# A minibinder against cytochrome c4

Target, cytochrome c4 from Gammaproteobacteria: MGCNYLNKTIVSRIFCVLGACWLGLAQSSLAEEAGNPSAGAEKAAACVACHGNTGTTTIPDYPHISGQNAKYLETQMRLMRDGERNVPLMAGQLDAMTDQDLKDIAAHYASQAGEIGQASTEGLRLGERIYRGGILNKQVAACTACHAPNGNGNSAAGFPRISGQPVSYTVAQLKAYREEQRTSDEYVGGMMRDVAARMTDTEIEAVANYIQGLY

Starting binder, 72 residues in three helices: MFEKYKNLDDLIKYFNSFSKKEKIKYFPRAATLMLKIALDEVKENGLEELYEEVSYEMWKFLTKLAEEIFAN

At the start, binder helices 2 and 3 cover a site that includes target L136, the stretch from A142 to F159, V188 and M191. The binder also lies against the target's N-terminal segment, from N7 to L25. All structures and outcomes here are computed predictions, with no experimental check.

Each trial mutates the best design so far, called the reference.

## 1. I24M

I24M likely makes a far poorer binder than the reference. In binder helix 2, I24 rests against target V188. Methionine reaches M191 as well, but the binder shifts and helix 3 loses contact with target W22, L25 and F159. The compact, branched isoleucine may seat the helix better than a longer, flexible chain.

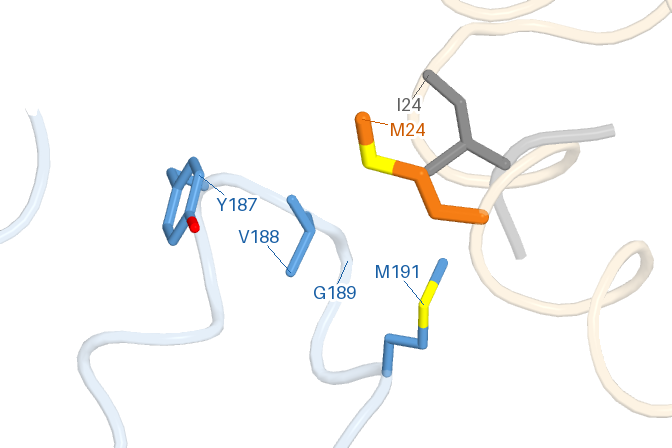
I24M beside target V188 and M191, with the old side chain gray, the new one orange and target residues blue. Only one of the repeated predictions is pictured each time, with dashes for its possible hydrogen bonds; a bond that most other predictions lack is treated as absent in the text.

## 2. F70K

For predicted binding, F70K is highly detrimental. Near the end of binder helix 3, F70 nestles among target A157, F159, V188 and M191. Lysine only grazes target S29 and A156, and in the altered pose helix 2 leaves V188, C146 and M191. A charged side chain probably suits this nonpolar patch poorly.

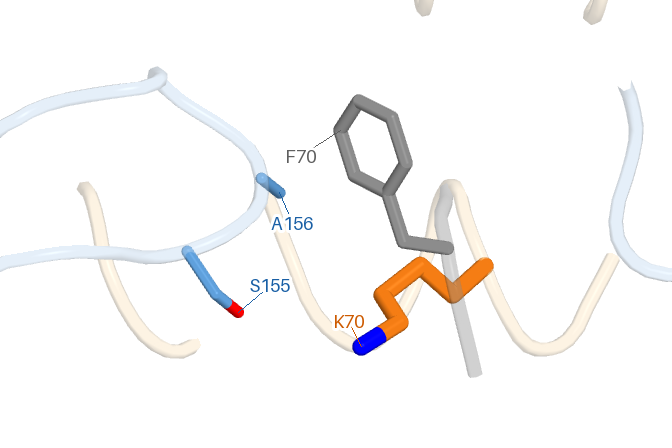
F70K near target S155 and A156, with the old binder laid onto the new pose.

## 3. F70Q

If you make F70Q, predicted binding drops sharply. Glutamine also gives up the nonpolar patch, brushing target A31 and E32 as the binder moves. Since a neutral polar residue fares badly too, the likely problem in both trials is the loss of the large hydrophobic ring.

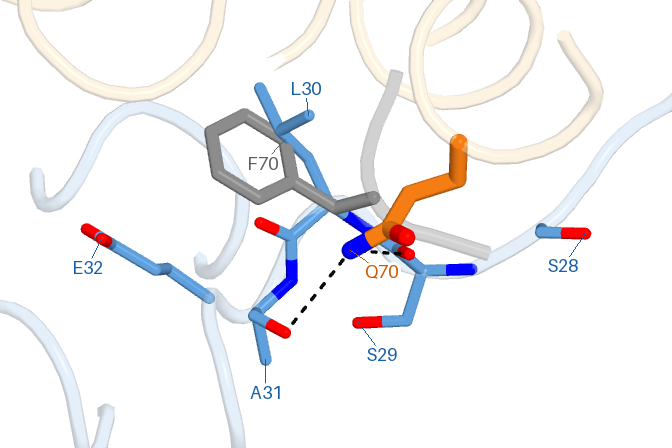
F70Q near target A31 and E32, with the old binder laid onto the new pose.

## 4. F27Y

The F27Y mutant looks like an improvement in the prediction. In binder helix 2, F27 lies against target C146. Tyrosine keeps that contact, adds target F159 and hydrogen bonds to the backbone of A145. The added hydroxyl appears to find a polar partner without sacrificing the ring's packing. F27Y is carried forward.

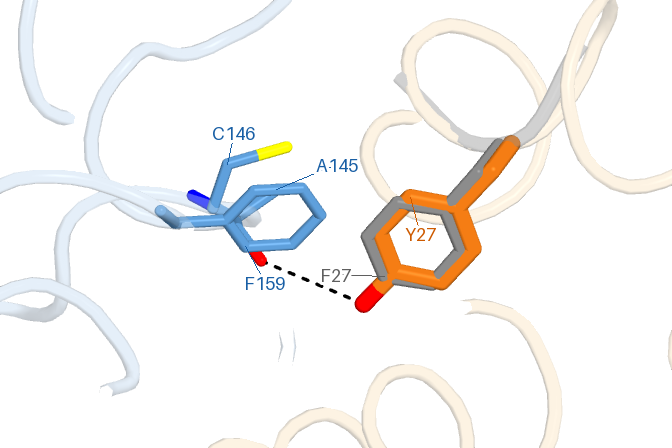
F27Y with target A145, C146 and F159.

## 5. F61I+K64P

Against the reference, F61I+K64P wins on predicted affinity. In binder helix 3, F61 touches target L18 and K64 touches target W22, while neither replacement has a steady partner. Elsewhere, binder L35 gains target T144, and binder S55 and Y56 gain P149, although a backbone hydrogen bond to target N154 is lost.

Proline tends to bend or break a helix and might help this one settle against the site, but neither mutation is tested alone. Both enter the reference.

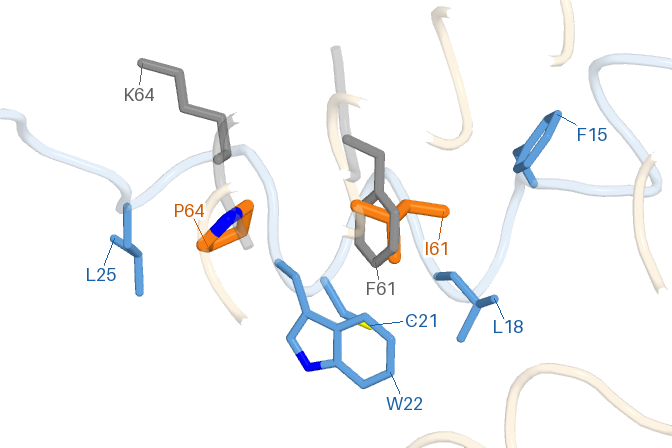
F61I+K64P with target L18, C21 and W22.

## 6. E41Y

E41Y leaves the modelled hold on the target about as it was. Binder E41, in helix 2, contacts target I14, whereas tyrosine finds no lasting partner. A salt bridge appears between binder E52 and target R132. Either the changes offset each other or the lost contact matters little. The mutation is not kept.

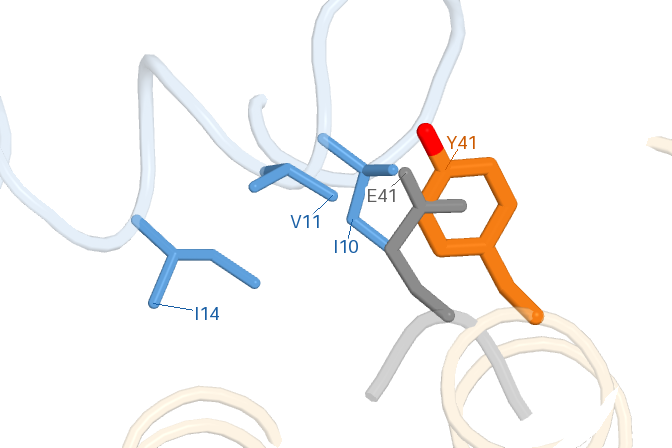
E41Y with target I10, V11 and I14.

## 7. T32V+E67Q

T32V+E67Q likely gives a much poorer binder. In the reference, binder T32 fits against target A141 and A142 and hydrogen bonds to the A142 backbone, while binder E67 meets target N154 and A156. The variant cannot be placed reliably, so its contacts are unknown. Valine has threonine's shape without its hydroxyl, which makes the hydrogen bond a suspect, but E67Q may contribute.

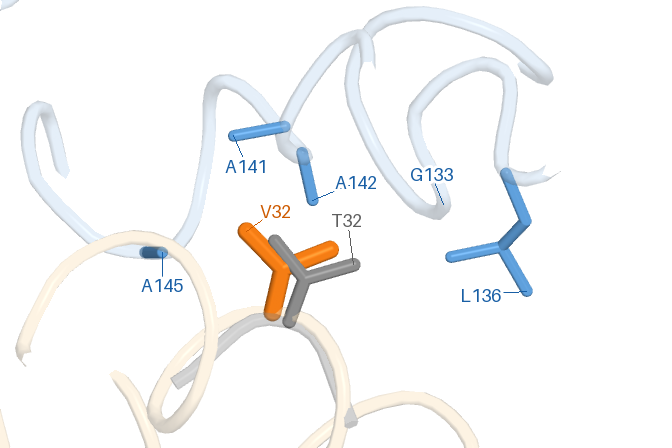
T32V near target A141 and A142, with the variant laid onto the earlier design's pose.

## 8. L50D+W59S

As far as computed binding goes, L50D+W59S is detrimental. In binder helix 3, W59 spans target C146, A148, P149, G153 and N154, while serine only just reaches P149. Binder L50 contacts target N7 and V11, and aspartate holds neither. Both mutations remove hydrophobic surface, so either could account for the decline.

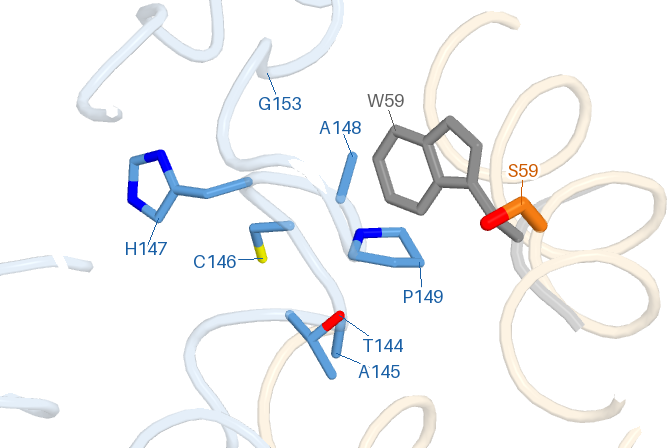
W59S with target C146, A148, P149 and G153.

## 9. T32Y+E53Y

With T32Y+E53Y, expected binding falls steeply. Binder Y32 leaves target A141 and A142 for M191, D194 and V195, hydrogen bonding to D194. Binder Y53 reaches target F15, where glutamate had no steady contact. However, the pose changes and binder Y27 loses target A145 and C146. Tyrosine may be too bulky for the threonine's place, and the new contacts apparently do not compensate.

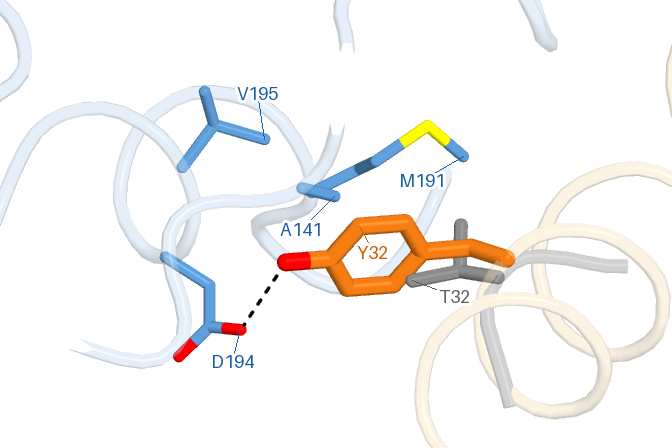
T32Y near target M191, D194 and V195, with the old binder laid onto the new pose.

## 10. L8F+Y27V

The L8F+Y27V mutant looks like a large step backward in the model. In binder helix 1, L8 skims target L18, while phenylalanine engages R13, I14 and V17. Valine at binder position 27 loses the hydrogen bond to target A145 and the contacts with C146 and F159, scarcely reaching M191. The binder shifts, and its W59 leaves target P149. Losing the tyrosine is a plausible cause, though the pair does not isolate it.

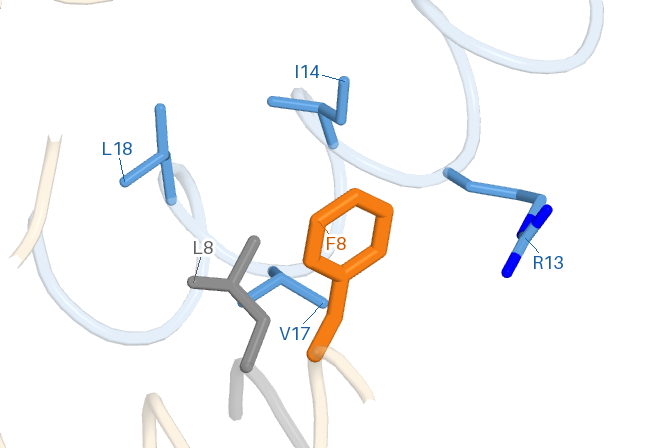
L8F with target R13, I14, V17 and L18.

## 11. E57Q

Against the reference, E57Q loses on predicted affinity. Both glutamate and glutamine at this binder helix 3 position lie against target F15. The mutation removes a negative charge, but the contacts do not explain the result.

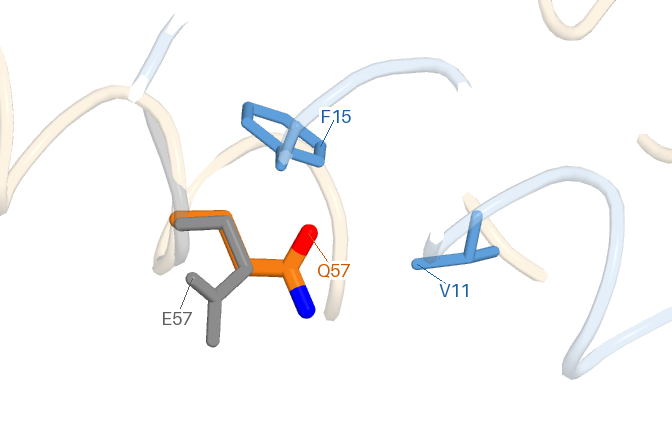
E57Q with target V11 and F15.

## 12. K36P

K36P leaves the predicted hold far looser. Binder K36 leans on target L136, probably through the hydrocarbon part of its side chain. Proline loses this contact, and binder L35 and S55 also come away from target T144, A145 and P149. Lacking a backbone NH, proline may distort helix 2 where it meets the site.

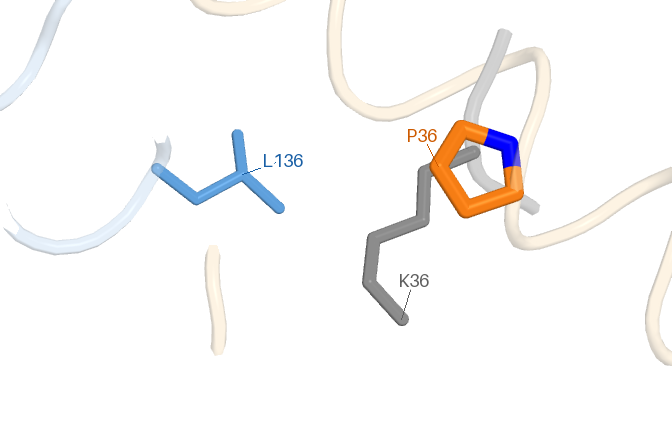
K36P with target L136.

## 13. T32I

T32I likely makes a far weaker binder. Isoleucine loses target A141 and A142, including the backbone hydrogen bond, and touches M191 instead. As the pose moves, binder Y27 parts from target A145 and C146. This single mutation shows that position 32 matters by itself. Together with the valine and tyrosine variants, it suggests a need for both small size and a hydroxyl.

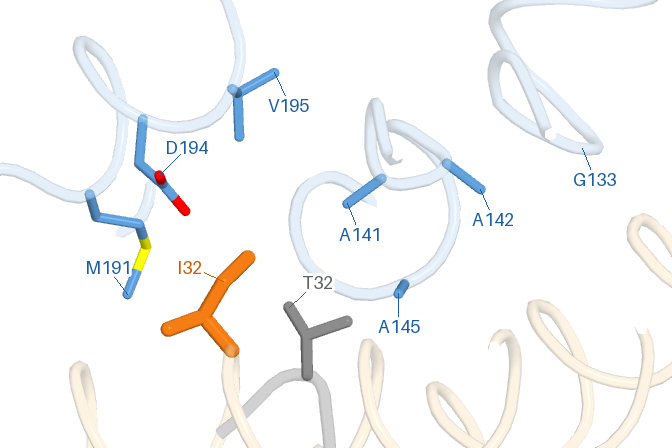
T32I with target A141, A142 and M191.

## 14. E49L+E67R

For modelled binding, E49L+E67R is harmful. Binder position 49 trades a hydrogen bond to target N7 for contact with I14. At the other end of helix 3, R67 keeps target A156 but loses N154. The shifted binder gains polar contacts with target T144 and R132, yet its Y27 no longer bonds to A145. That loss may matter, though it cannot be assigned to either mutation.

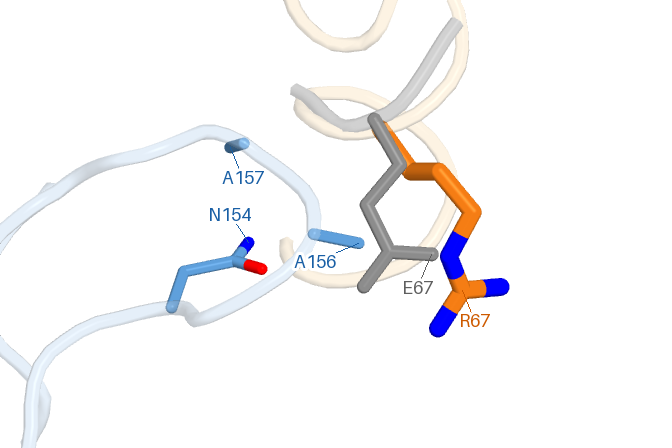
E67R with target N154, A156 and A157.

## 15. L50M+I61W

If you make L50M+I61W, predicted binding goes down. Binder position 50 moves from target N7 and V11 to F15, and binder W61 reaches target V17, where isoleucine had no steady partner. The pose shifts, and the hydrogen bond from binder Y27 to target A145 disappears again. These new contacts with the target's N-terminal segment may draw the binder off its better seat.

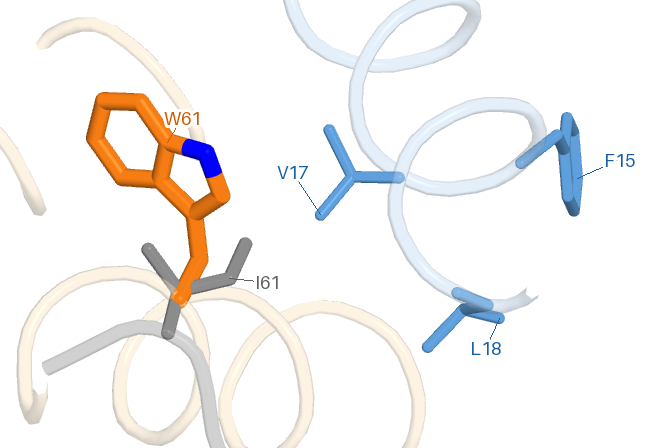
I61W with target F15, V17 and L18.

## 16. L35F

The L35F mutant looks like a wash in the prediction. Leucine and phenylalanine in binder helix 2 both cover target T144 and A145, while binder A66 loses target F159. There seems to be room for the ring but no benefit from it, and the reference keeps L35.

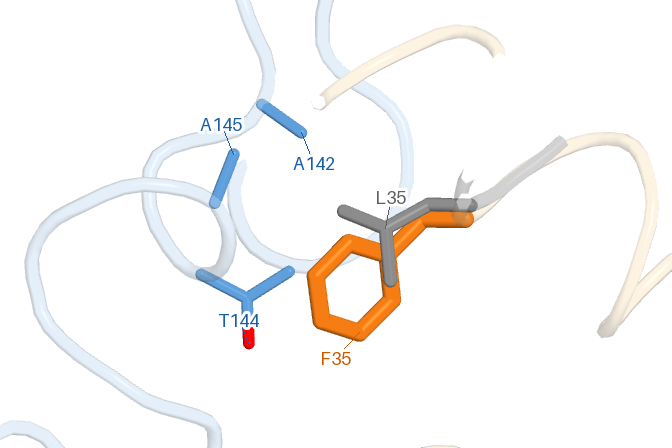
L35F with target A142, T144 and A145.

## 17. L33Y+S55Y

Against the reference, L33Y+S55Y wins on predicted affinity. Binder position 33 touches target L136 both before and after. Binder S55 reaches only target P149, whereas tyrosine also lies against R132 and T144 and hydrogen bonds to T144. Binder E52 gains a salt bridge with target R132, while binder L35 loses T144 and A145. The contacts point toward Y55, but its effect is not separated from that of Y33. Both mutations are kept.

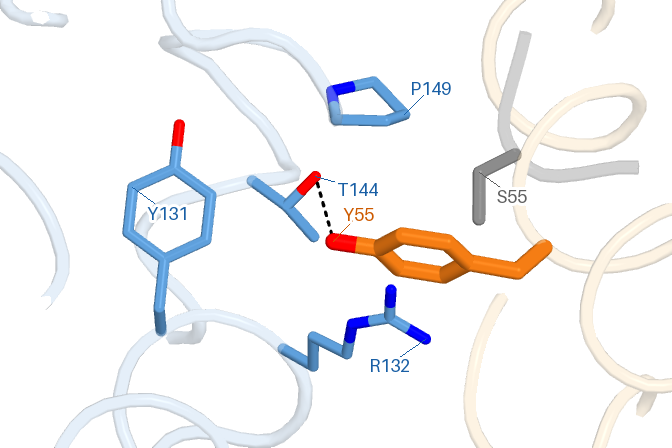
S55Y with target Y131, R132, T144 and P149.

## The resulting design

The best design carries F27Y+L33Y+S55Y+F61I+K64P. It is predicted to bind far better than the starting design, with a confidently modelled interface.

Final sequence: MFEKYKNLDDLIKYFNSFSKKEKIKYYPRAATYMLKIALDEVKENGLEELYEEVYYEMWKILTPLAEEIFAN

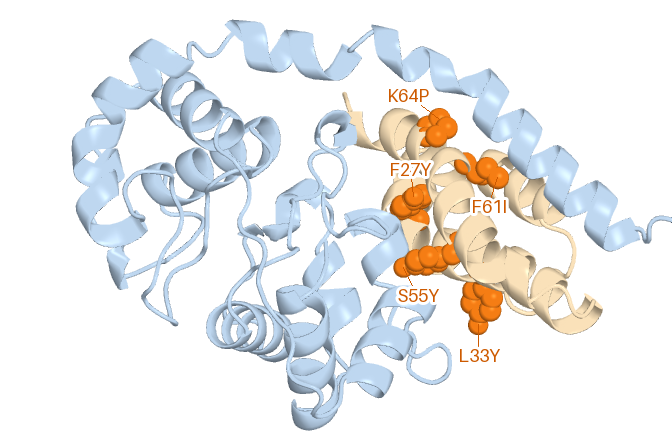
The final complex, with the target pale blue, the binder pale orange and side chains that differ from the start as orange spheres.

## What this target wants from a binder

The predictions favor hydrophobic packing combined with well-placed hydroxyls. On binder helix 2, that means a tyrosine at 27 and a small threonine at 32, hydrogen bonding to the target backbone at A145 and A142. Around them, binder I24 and P28 meet target V188 and M191, and binder Y33 and K36 meet target L136.

On helix 3, the predictions favor aromatic side chains: Y55 against target R132, T144 and P149, W59 across the target surface around A148 and P149, and F70 on target A157, F159 and M191. Binder E52 and E67 add polar contacts with target R132 and N154, and glutamate is preferred to glutamine at 57 for reasons that remain unclear.

The predictions disfavor methionine at binder position 24, polar residues at 70, bulkier or purely nonpolar residues at 32, and variants that remove the ring at 27 or 59. Proline depends on location, being accepted at 64 alongside F61I but costly at 36. New contacts with the target's N-terminal segment bring no evident gain when they come at the expense of the hydrogen bond to target A145.